Student: The target is the ribosome assembly RNA-binding protein YhbY from Aeromonadales: MSLNSHQRQFLKAQAHSLKPVVLLGNDGLSESVLKEIDSSIEHHELIKIRVNAGEGRKDQALEAASKVNAELISLVGRVAVLFRQNKDGSRFILPR

The starting antibody Fv is: VH: QVQLQESGPGLVKPSETLSLTCTVSGFSITGYDWHWVRQAPGKGLEWLGVIKSNGNTEYNTPFTSRLTISVDTSKNQFSLKLSSVTAADTAVYYCARYQNGALDHWGQGTLVTVSS VL: EIVLTQSPDFQSVTPKEKVTITCRASQSVDWYLHWYQQKPDQSPKLLIKHASLSVSGIPSRFSGSGSGTDFTLTINSLEAEDAATYYCQQSDFYPMTFGQGTKLEIK

The predicted pose of the binder on its target:
């Protein structure tokens, strides 16, 4: 689901106290890691993951979001915030 | 394979309502955002609006009073209605799917001519 | 509304040369900038998303770069089939907007 800048700012604030639920290891975005991300985002809608260090951090975070049909909300250092709103019973009411 | 196909009348009289349907095949319509984009002959692409997976809509500013985008999940279709059309609304109309950051699938486009 | 200004509007190019198309946004759109190719009488086709992320099925000669307000689409070693009109598009703000297009022709 596409988000505008205002909606991303709202979600970033909601994510402030979250801890990363998935830490990417040496194998990066393996099938098992992607299944773990998908399960976590299905349950929580808004999650943090820790990407690998280096200049490829943005591309890895965007790839992770893309592969689980989620939006990248922010990337600060190695911590990416991902969002995928459930179509029924979402806990989030997004601002305009 | 995901396929999108626009359908509807190719000729609409001025002041009437332009009505188009996009049929989605090979894939469920639920869980994605669905867009309409148009292109006047010889001109660039113009974003019209979206119906998002949560049911919310957003319309381009000039169209906010004339445009309605809706979804029919039972038919796996979404639609566009543009009221009070003029010759300036003559264009090829595209439906498109938003996924993973961008419009990744587009229909073939259908030309709608507004003329008396 | 975010205005996207592409440069150039038109370019006649020789096969196998490197082609660069720019897109400038009237205010920052972060990385929410995407590129599309449209051949005559065809629908647009997604080439690059999020400024630089590759798309499955798109030849590797297409690449994108930039963030914020200044973005570039690069075609390394142009092929004849790349003659088309190219559009940038931003998704950071509603309304979503397209650049005016850049038409490439083969010399």
């Amino acid at each position: 689901m596409s988000l505008n800048s205002h909606q991303r700012q709202f979600l970033k604030a909601q994510a402030h106290s979250l801890k990363p639920v998935v830490l990417l290891g040496n194998d990066g975005l393996s099938e098992s890691v992607l299944k773990e991300i998908d399960s976590s985002i299905e349950h929580h809608e808004l999650i943090k993951i820790r990407v690998n260090a280096g200049e490829g951090r943005k591309d890895q975070a965007l790839e992770a979001a893309s592969k689980v049909n989620a939006e990248l909300i922010s990337l600060v250092g190695r911590v990416a915030v991902l969002f995928r709103q459930n179509k029924d019973g979402s806990r989030f009411i997004l601002p305009r | 394979q995901v396929q999108l196909q626009e359908s509807g009348p190719g000729l609409v009289k001025p002041s009437e309502t332009l009505s188009l349907t996009c049929t989605v095949s090979g894939f469920s319509i639920t869980g994605y955002d669905w867009h309409w984009v148009r292109q006047a002959p010889g001109k660039g692409l113009e974003w019209l609006g979206v119906i998002k997976s949560n049911g919310n809509t957003e319309y381009n500013t000039p169209f906010t009073s004339r445009l309605t985008i809706s979804v029919d999940t039972s038919k796996n279709q979404f639609s566009l209605k543009l009221s009070s059309v003029t010759a300036a609304d003559t264009a090829v109309y595209y439906c498109a799917r938003y996924q993973n950051g961008a419009l990744d699938h587009w229909g073939q486009g259908t030309l709608v001519t507004v003329s008396s | 509304e975010i205005v996207l200004t592409q440069s150039p509007d038109f370019q006649s190019v020789t096969p196998k040369e490197k082609v660069t198309i720019t897109c400038r946004a009237s205010q920052s759109v972060d990385w929410y900038l995407h590129w599309y190719q449209q051949k005559p009488d065809q629908s647009p086709k997604l080439l690059i998303k999020h400024a630089s992320l590759s798309v499955s099925g798109i030849p590797s000669r297409f690449s994108g770069s930039g963030s914020g307000t200044d973005f570039t689409l690069t075609i390394n070693s142009l092929e004849a089939e790349d003659a088309a009109t190219y559009y940038c598009q931003q998704s950071d703000f509603y309304p979503m907007t397209f650049g005016q297009g850049t038409k490439l022709e083969i010399k």

Tutor: Nothing here is measured; every structure and every effect on binding is a prediction.

Student: The first step is light D92Y, numbering sequentially along each chain. What is its predicted consequence for binding?

Tutor: Improvement. In CDR-L3, light Asp92 forms a salt bridge with target Arg8 and a backbone hydrogen bond with target Ser5. Tyrosine gives these up but lies against both of those helix residues, keeping a backbone bond to Arg8. Nearby, light Tyr32 takes over from heavy Tyr98 in contacting target Glu71. A large uncharged side chain seems to suit this spot better than an acid, which is costly to strip of water. This variant becomes the baseline.

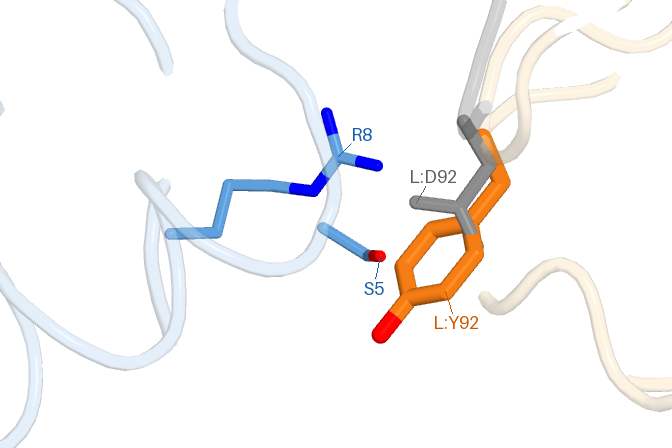
Light D92Y beside target Ser5 and Arg8, with the old side chain in gray, the new one in orange and target residues in blue. Dashes in these pictures mark polar contacts in a single prediction; the text counts only contacts that most of the models share.

Student: Good or bad for predicted binding: heavy Y98D + light Y92D?

Tutor: Bad. In CDR-H3, heavy Asp98 hydrogen-bonds to target Ser2, where the tyrosine rested, while heavy Lys52 and Asn54 lose their packing against target Met1. Light Asp92 trades its packing for the old salt bridge. Undoing the first step plausibly explains the decline, though this pair alone cannot separate the mutations. The baseline stays.

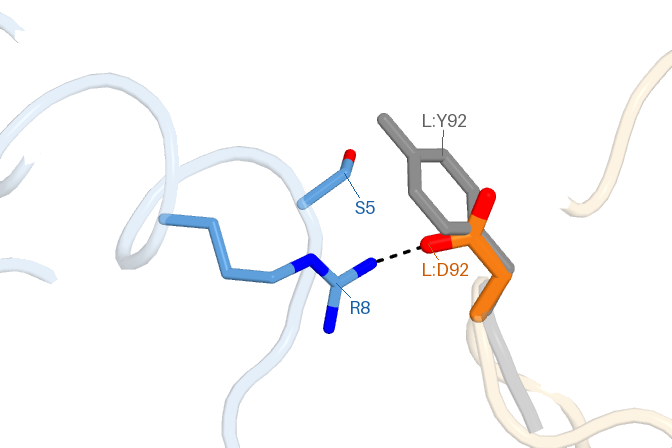
Light Y92D beside target Ser5 and Arg8.

Student: Does heavy Y98D alone compromise binding relative to the baseline?

Tutor: No, it is predicted to match it. Here heavy Asp98 only grazes target Ser2. Heavy Lys52 gains a bond to that serine's backbone, while heavy Asp33 loses one to its side chain and some packing on target Met1 goes. These changes may cancel out, which points to light Y92D as the previous step's problem. The mutation is not kept.

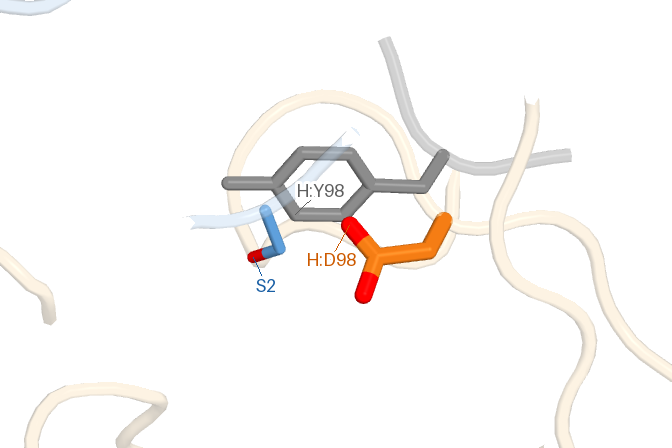
Heavy Y98D beside target Ser2.

Student: What's heavy Y98D + light M96W likely to do to binding?

Tutor: Likely enhance it, according to the prediction. Light Met96 in CDR-L3 has no consistent contact with the target, whereas the larger tryptophan reaches target Ser2, to which heavy Asp98 also hydrogen-bonds. Heavy Asn100 adds a backbone bond to target Met1. Since heavy Y98D alone is neutral, the tryptophan appears to supply the gain, perhaps by filling space beside the target's N-terminus, though it may need the aspartate alongside. Both mutations enter the baseline.

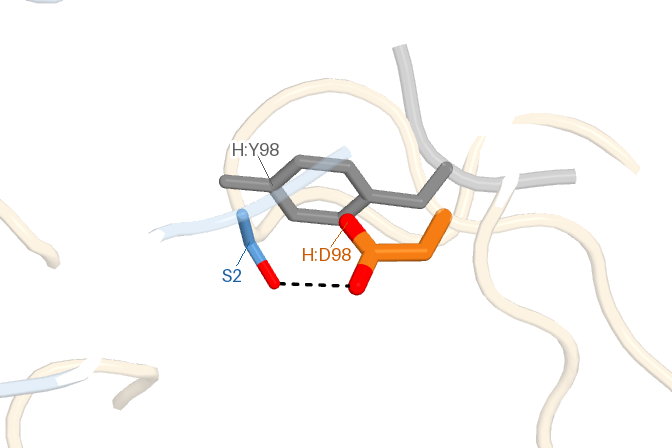
Heavy Y98D next to target Ser2.

Student: Does heavy Y32K + heavy G101L weaken the interaction with the target?

Tutor: Yes, the predicted interaction is far weaker. In the baseline, heavy Tyr32 in CDR-H1 brushes target Met1, and heavy Gly101 in CDR-H3 brushes target Ser2. The variant cannot be placed reliably on the target, so there are no new contacts to interpret. Leucine might crowd a space that fits glycine, but the lysine could also be responsible. Neither is kept.

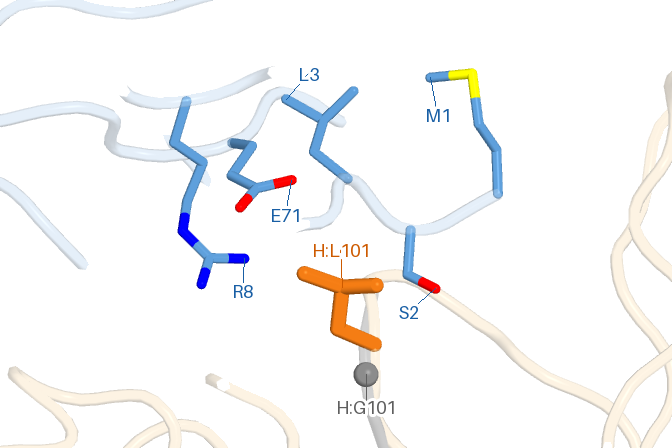
Heavy G101L, superimposed on the baseline's pose, with target Met1, Ser2, Leu3, Arg8 and Glu71.

Student: Describe the computed effect of light F93D on binding.

Tutor: Improvement. Light Phe93 in CDR-L3 simply leans on target Ser5. Aspartate retains that contact and hydrogen-bonds to both the serine's side chain and its backbone. Ser5 sits near the start of a helix, where exposed backbone NH groups often welcome a carboxylate, which may explain the gain. Elsewhere, heavy Gly101 bonds to target Ser2, and heavy Asn100 switches from target Met1 to Asn69. This is the new baseline.

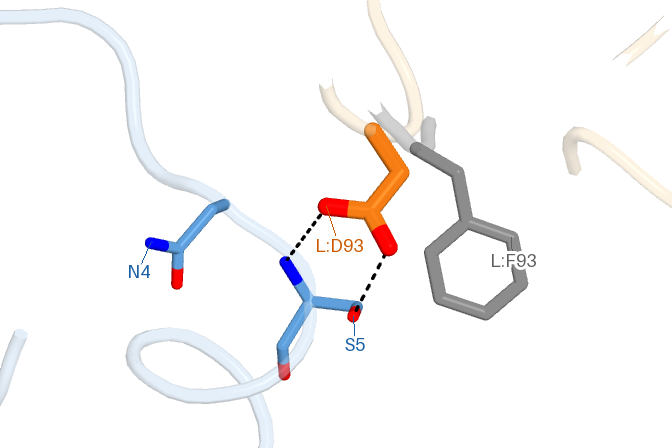
Light F93D beside target Asn4 and Ser5.

Student: Is light Y92F good or bad for binding?

Tutor: Neither, as modelled. Phenylalanine covers target Ser5 and Arg8 as tyrosine does and keeps the backbone bond to Arg8, so the hydroxyl looks dispensable. The baseline retains tyrosine.

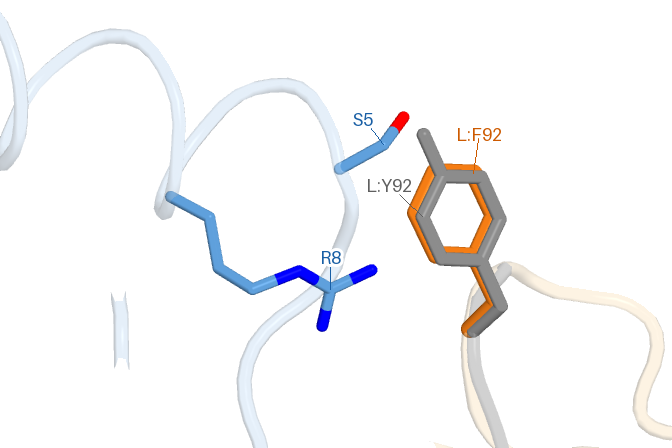
Light Y92F beside target Ser5 and Arg8.

Student: Does heavy N56S + light Y92D compromise binding?

Tutor: Yes, it is predicted to. In CDR-H2, heavy Asn56 has only a glancing contact with target Arg96, which serine loses. Light Asp92 regains the salt bridge to target Arg8 at the expense of packing. In addition, light Asp93 loses its bond to the target Ser5 backbone, and light Trp96 comes off target Ser2. The earlier steps make the aspartate the likelier cause, although the serine is not tested alone. Both are dropped.

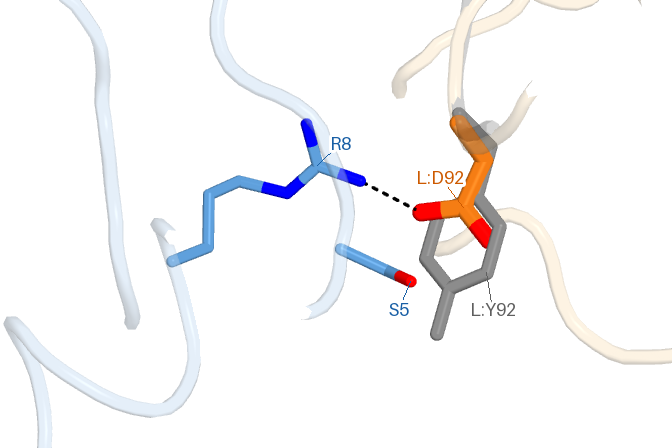
Light Y92D next to target Ser5 and Arg8.

Student: What is heavy T30I + light S52T expected to do to binding?

Tutor: Likely nothing. Heavy position 30 in CDR-H1 just skims target Lys87 with either side chain. In CDR-L2, light Thr52 offers a hydroxyl as serine does and preserves the hydrogen bond to target Asp59. The baseline is unchanged.

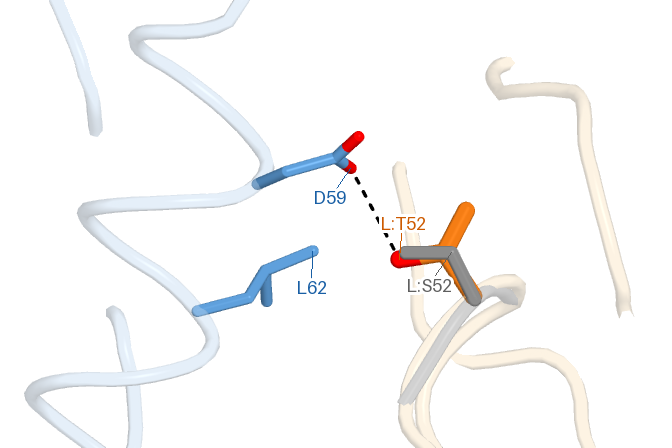
Light S52T beside target Asp59 and Leu62.

Student: Does light Y92M weaken the interaction?

Tutor: No, the modelled interaction is essentially unaffected. Methionine loses the ring's packing against target Ser5 and Arg8 but keeps the backbone bond to Arg8. Light Tyr32 and Ser91 gain hydrogen bonds to that arginine, perhaps compensating. An aromatic ring is apparently not required here, though tyrosine stays in the baseline.

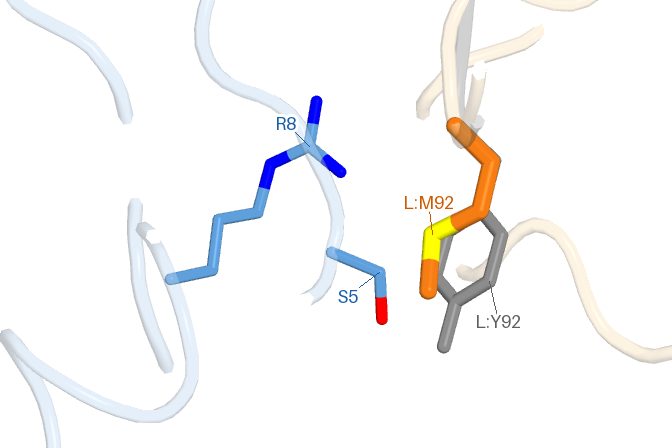
Light Y92M beside target Ser5 and Arg8.

Student: How would you sum up the predicted consequence of heavy D98R?

Tutor: A steep decline. Heavy Asp98 hydrogen-bonds to target Ser2, whereas arginine lies against Met1 and Ser2 without that bond. Heavy Gln99 and Asn100 both lose their bonds to target Asn69, and heavy Lys52 loses its bond to the Ser2 backbone. New bonds to Ser2 from heavy Asp33 and light Tyr94 do not make up for this. Since the bulky tyrosine is tolerated in earlier steps, the positive charge is a likelier culprit than size alone. Aspartate stays.

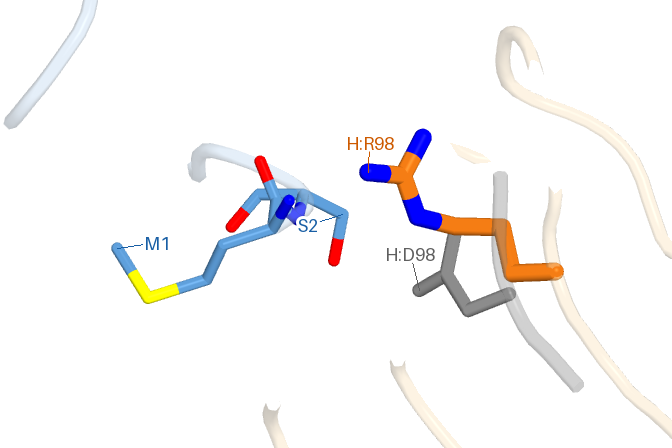
Heavy D98R beside target Met1 and Ser2.

Student: Good or bad for binding: light D93S?

Tutor: Bad, by the prediction. Serine loses the aspartate's hydrogen bonds and packing with target Ser5, leaving only a faint contact with target Arg8. Heavy Gly101 also lets go of target Ser2. Aspartate outperforms both phenylalanine and serine, suggesting that the carboxylate itself matters, and it remains in the baseline.

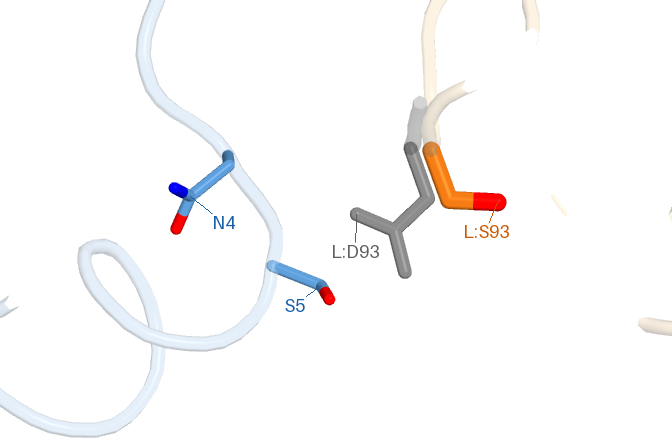
Light D93S beside target Asn4 and Ser5.

Student: Does light Y94F compromise binding relative to the baseline?

Tutor: No, the computed binding is about equal. Light Tyr94 in CDR-L3 lightly contacts target Ser2 and Asn4. Phenylalanine settles more closely on Asn4, while heavy Lys52 loses its bond to the Ser2 backbone. This hydroxyl also seems to contribute little, and the mutation is not carried forward.

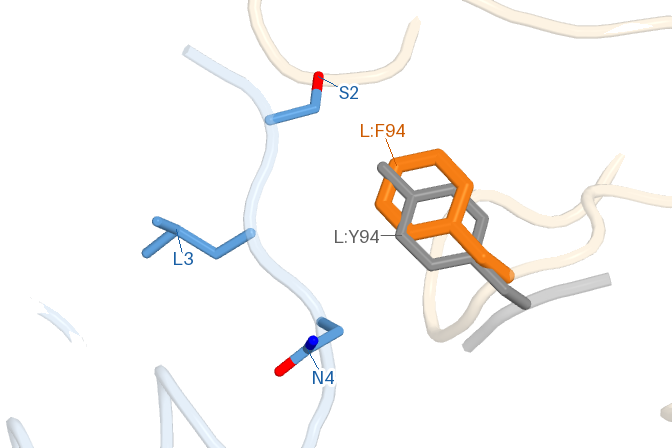
Light Y94F beside target Ser2, Leu3 and Asn4.

Student: What's heavy D33T likely to do?

Tutor: It is expected to diminish binding. Heavy Asp33 in CDR-H1 sits against target Met1 and hydrogen-bonds to the backbone of target Ser2. Threonine hardly reaches Met1 and lacks the bond, and heavy Lys52 loses its hold on the same backbone. The aspartate may help organize the polar contacts around the target's N-terminus, and it stays.

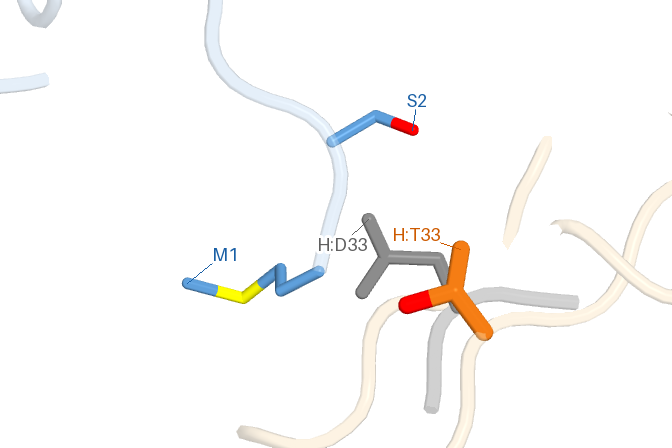
Heavy D33T beside target Met1 and Ser2.

Student: Does heavy D33F + heavy S53M weaken the interaction?

Tutor: Yes, the predicted loss is large. Heavy Phe33 packs against target Met1 and Ser2, and heavy Met53 in CDR-H2 presses on Met1, which the serine only brushes. New backbone bonds to Met1 appear too. However, heavy positions 33, 52 and 101 all lose hydrogen bonds to target Ser2, and light Asp93 loses its bond to the target Ser5 backbone. Hydrophobic contact seems a poor substitute for that network, though neither mutation can be blamed alone. Both are discarded.

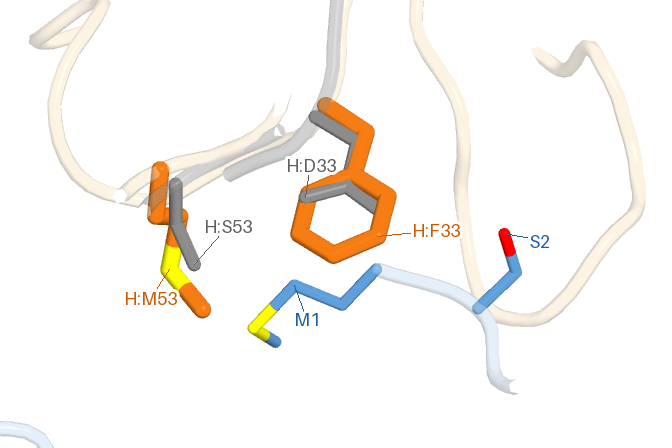
Heavy D33F + heavy S53M beside target Met1 and Ser2.

Student: What is the predicted effect of light K49N on binding?

Tutor: None. Light Lys49, a framework residue, hydrogen-bonds to target Ser66, while the shorter asparagine makes no lasting contact. That bond appears to be worth little, perhaps because water can replace it. The baseline keeps lysine.

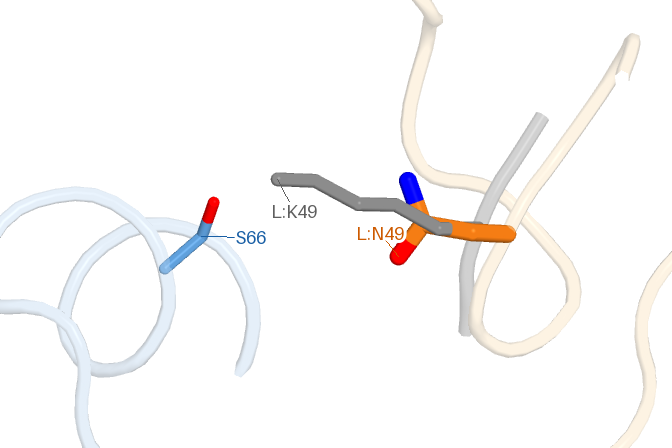
Light K49N beside target Ser66.

Student: Is light S91A good or bad for binding?

Tutor: Neither, in the prediction. Serine and alanine at this CDR-L3 position both make only marginal contact with target Leu3 and Arg8, so removing the hydroxyl seems to cost little. The baseline stands.

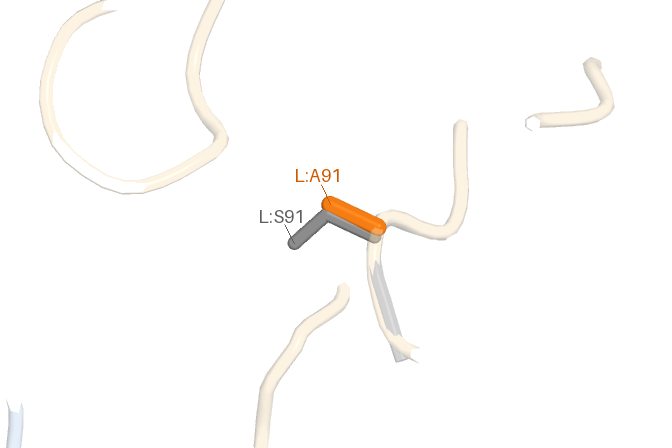
Light S91A, with no target residue near enough to be drawn.

Student: Which design is best overall?

Tutor: The one carrying heavy Y98D + light D92Y + light F93D + light M96W, which is predicted to bind far better than the start, with a confidently modelled interface. Its sequence is: VH: QVQLQESGPGLVKPSETLSLTCTVSGFSITGYDWHWVRQAPGKGLEWLGVIKSNGNTEYNTPFTSRLTISVDTSKNQFSLKLSSVTAADTAVYYCARDQNGALDHWGQGTLVTVSS VL: EIVLTQSPDFQSVTPKEKVTITCRASQSVDWYLHWYQQKPDQSPKLLIKHASLSVSGIPSRFSGSGSGTDFTLTINSLEAEDAATYYCQQSYDYPWTFGQGTKLEIK

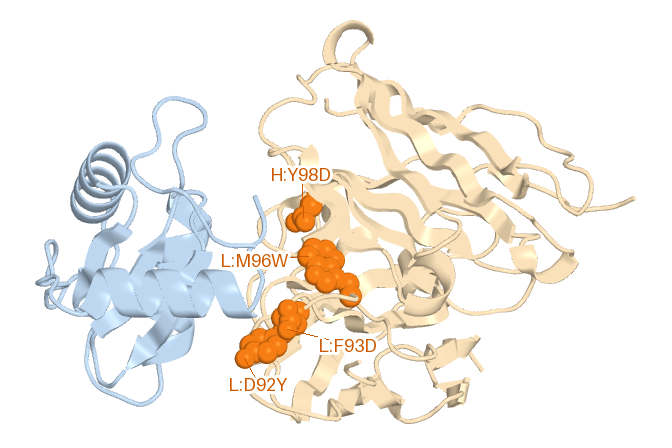
The whole final complex, with the target in pale blue, the binder in pale orange and side chains that differ from the start as orange spheres.

Student: So what does this target want from a binder?

Tutor: The predictions favor a polar grip on target Met1 and Ser2, with hydrogen bonds from heavy Asp33, Lys52, Asp98 and the Gly101 backbone, and the large light Trp96 packed alongside. At target Ser5 and Arg8, they favor aspartate at light 93 and a sizeable uncharged residue at light 92, whether tyrosine, phenylalanine or methionine. Light Trp31, Tyr32 and Leu53 cover the patch around target Leu62, Glu71 and Leu72, and heavy Gln99 and Asn100 bond to target Asn69, although no step tests those binder positions. Heavy 30 and light 49, 52, 91 and 94 tolerate the mutations tried.

The predictions disfavor arginine at heavy 98, replacing the aspartates at heavy 33 or light 93, and aspartate at light 92 despite its salt bridge. They also argue strongly against heavy Y32K + heavy G101L and heavy D33F + heavy S53M as pairs. Around the target's N-terminus, they favor added bulk where the hydrogen bonds to Ser2 survive.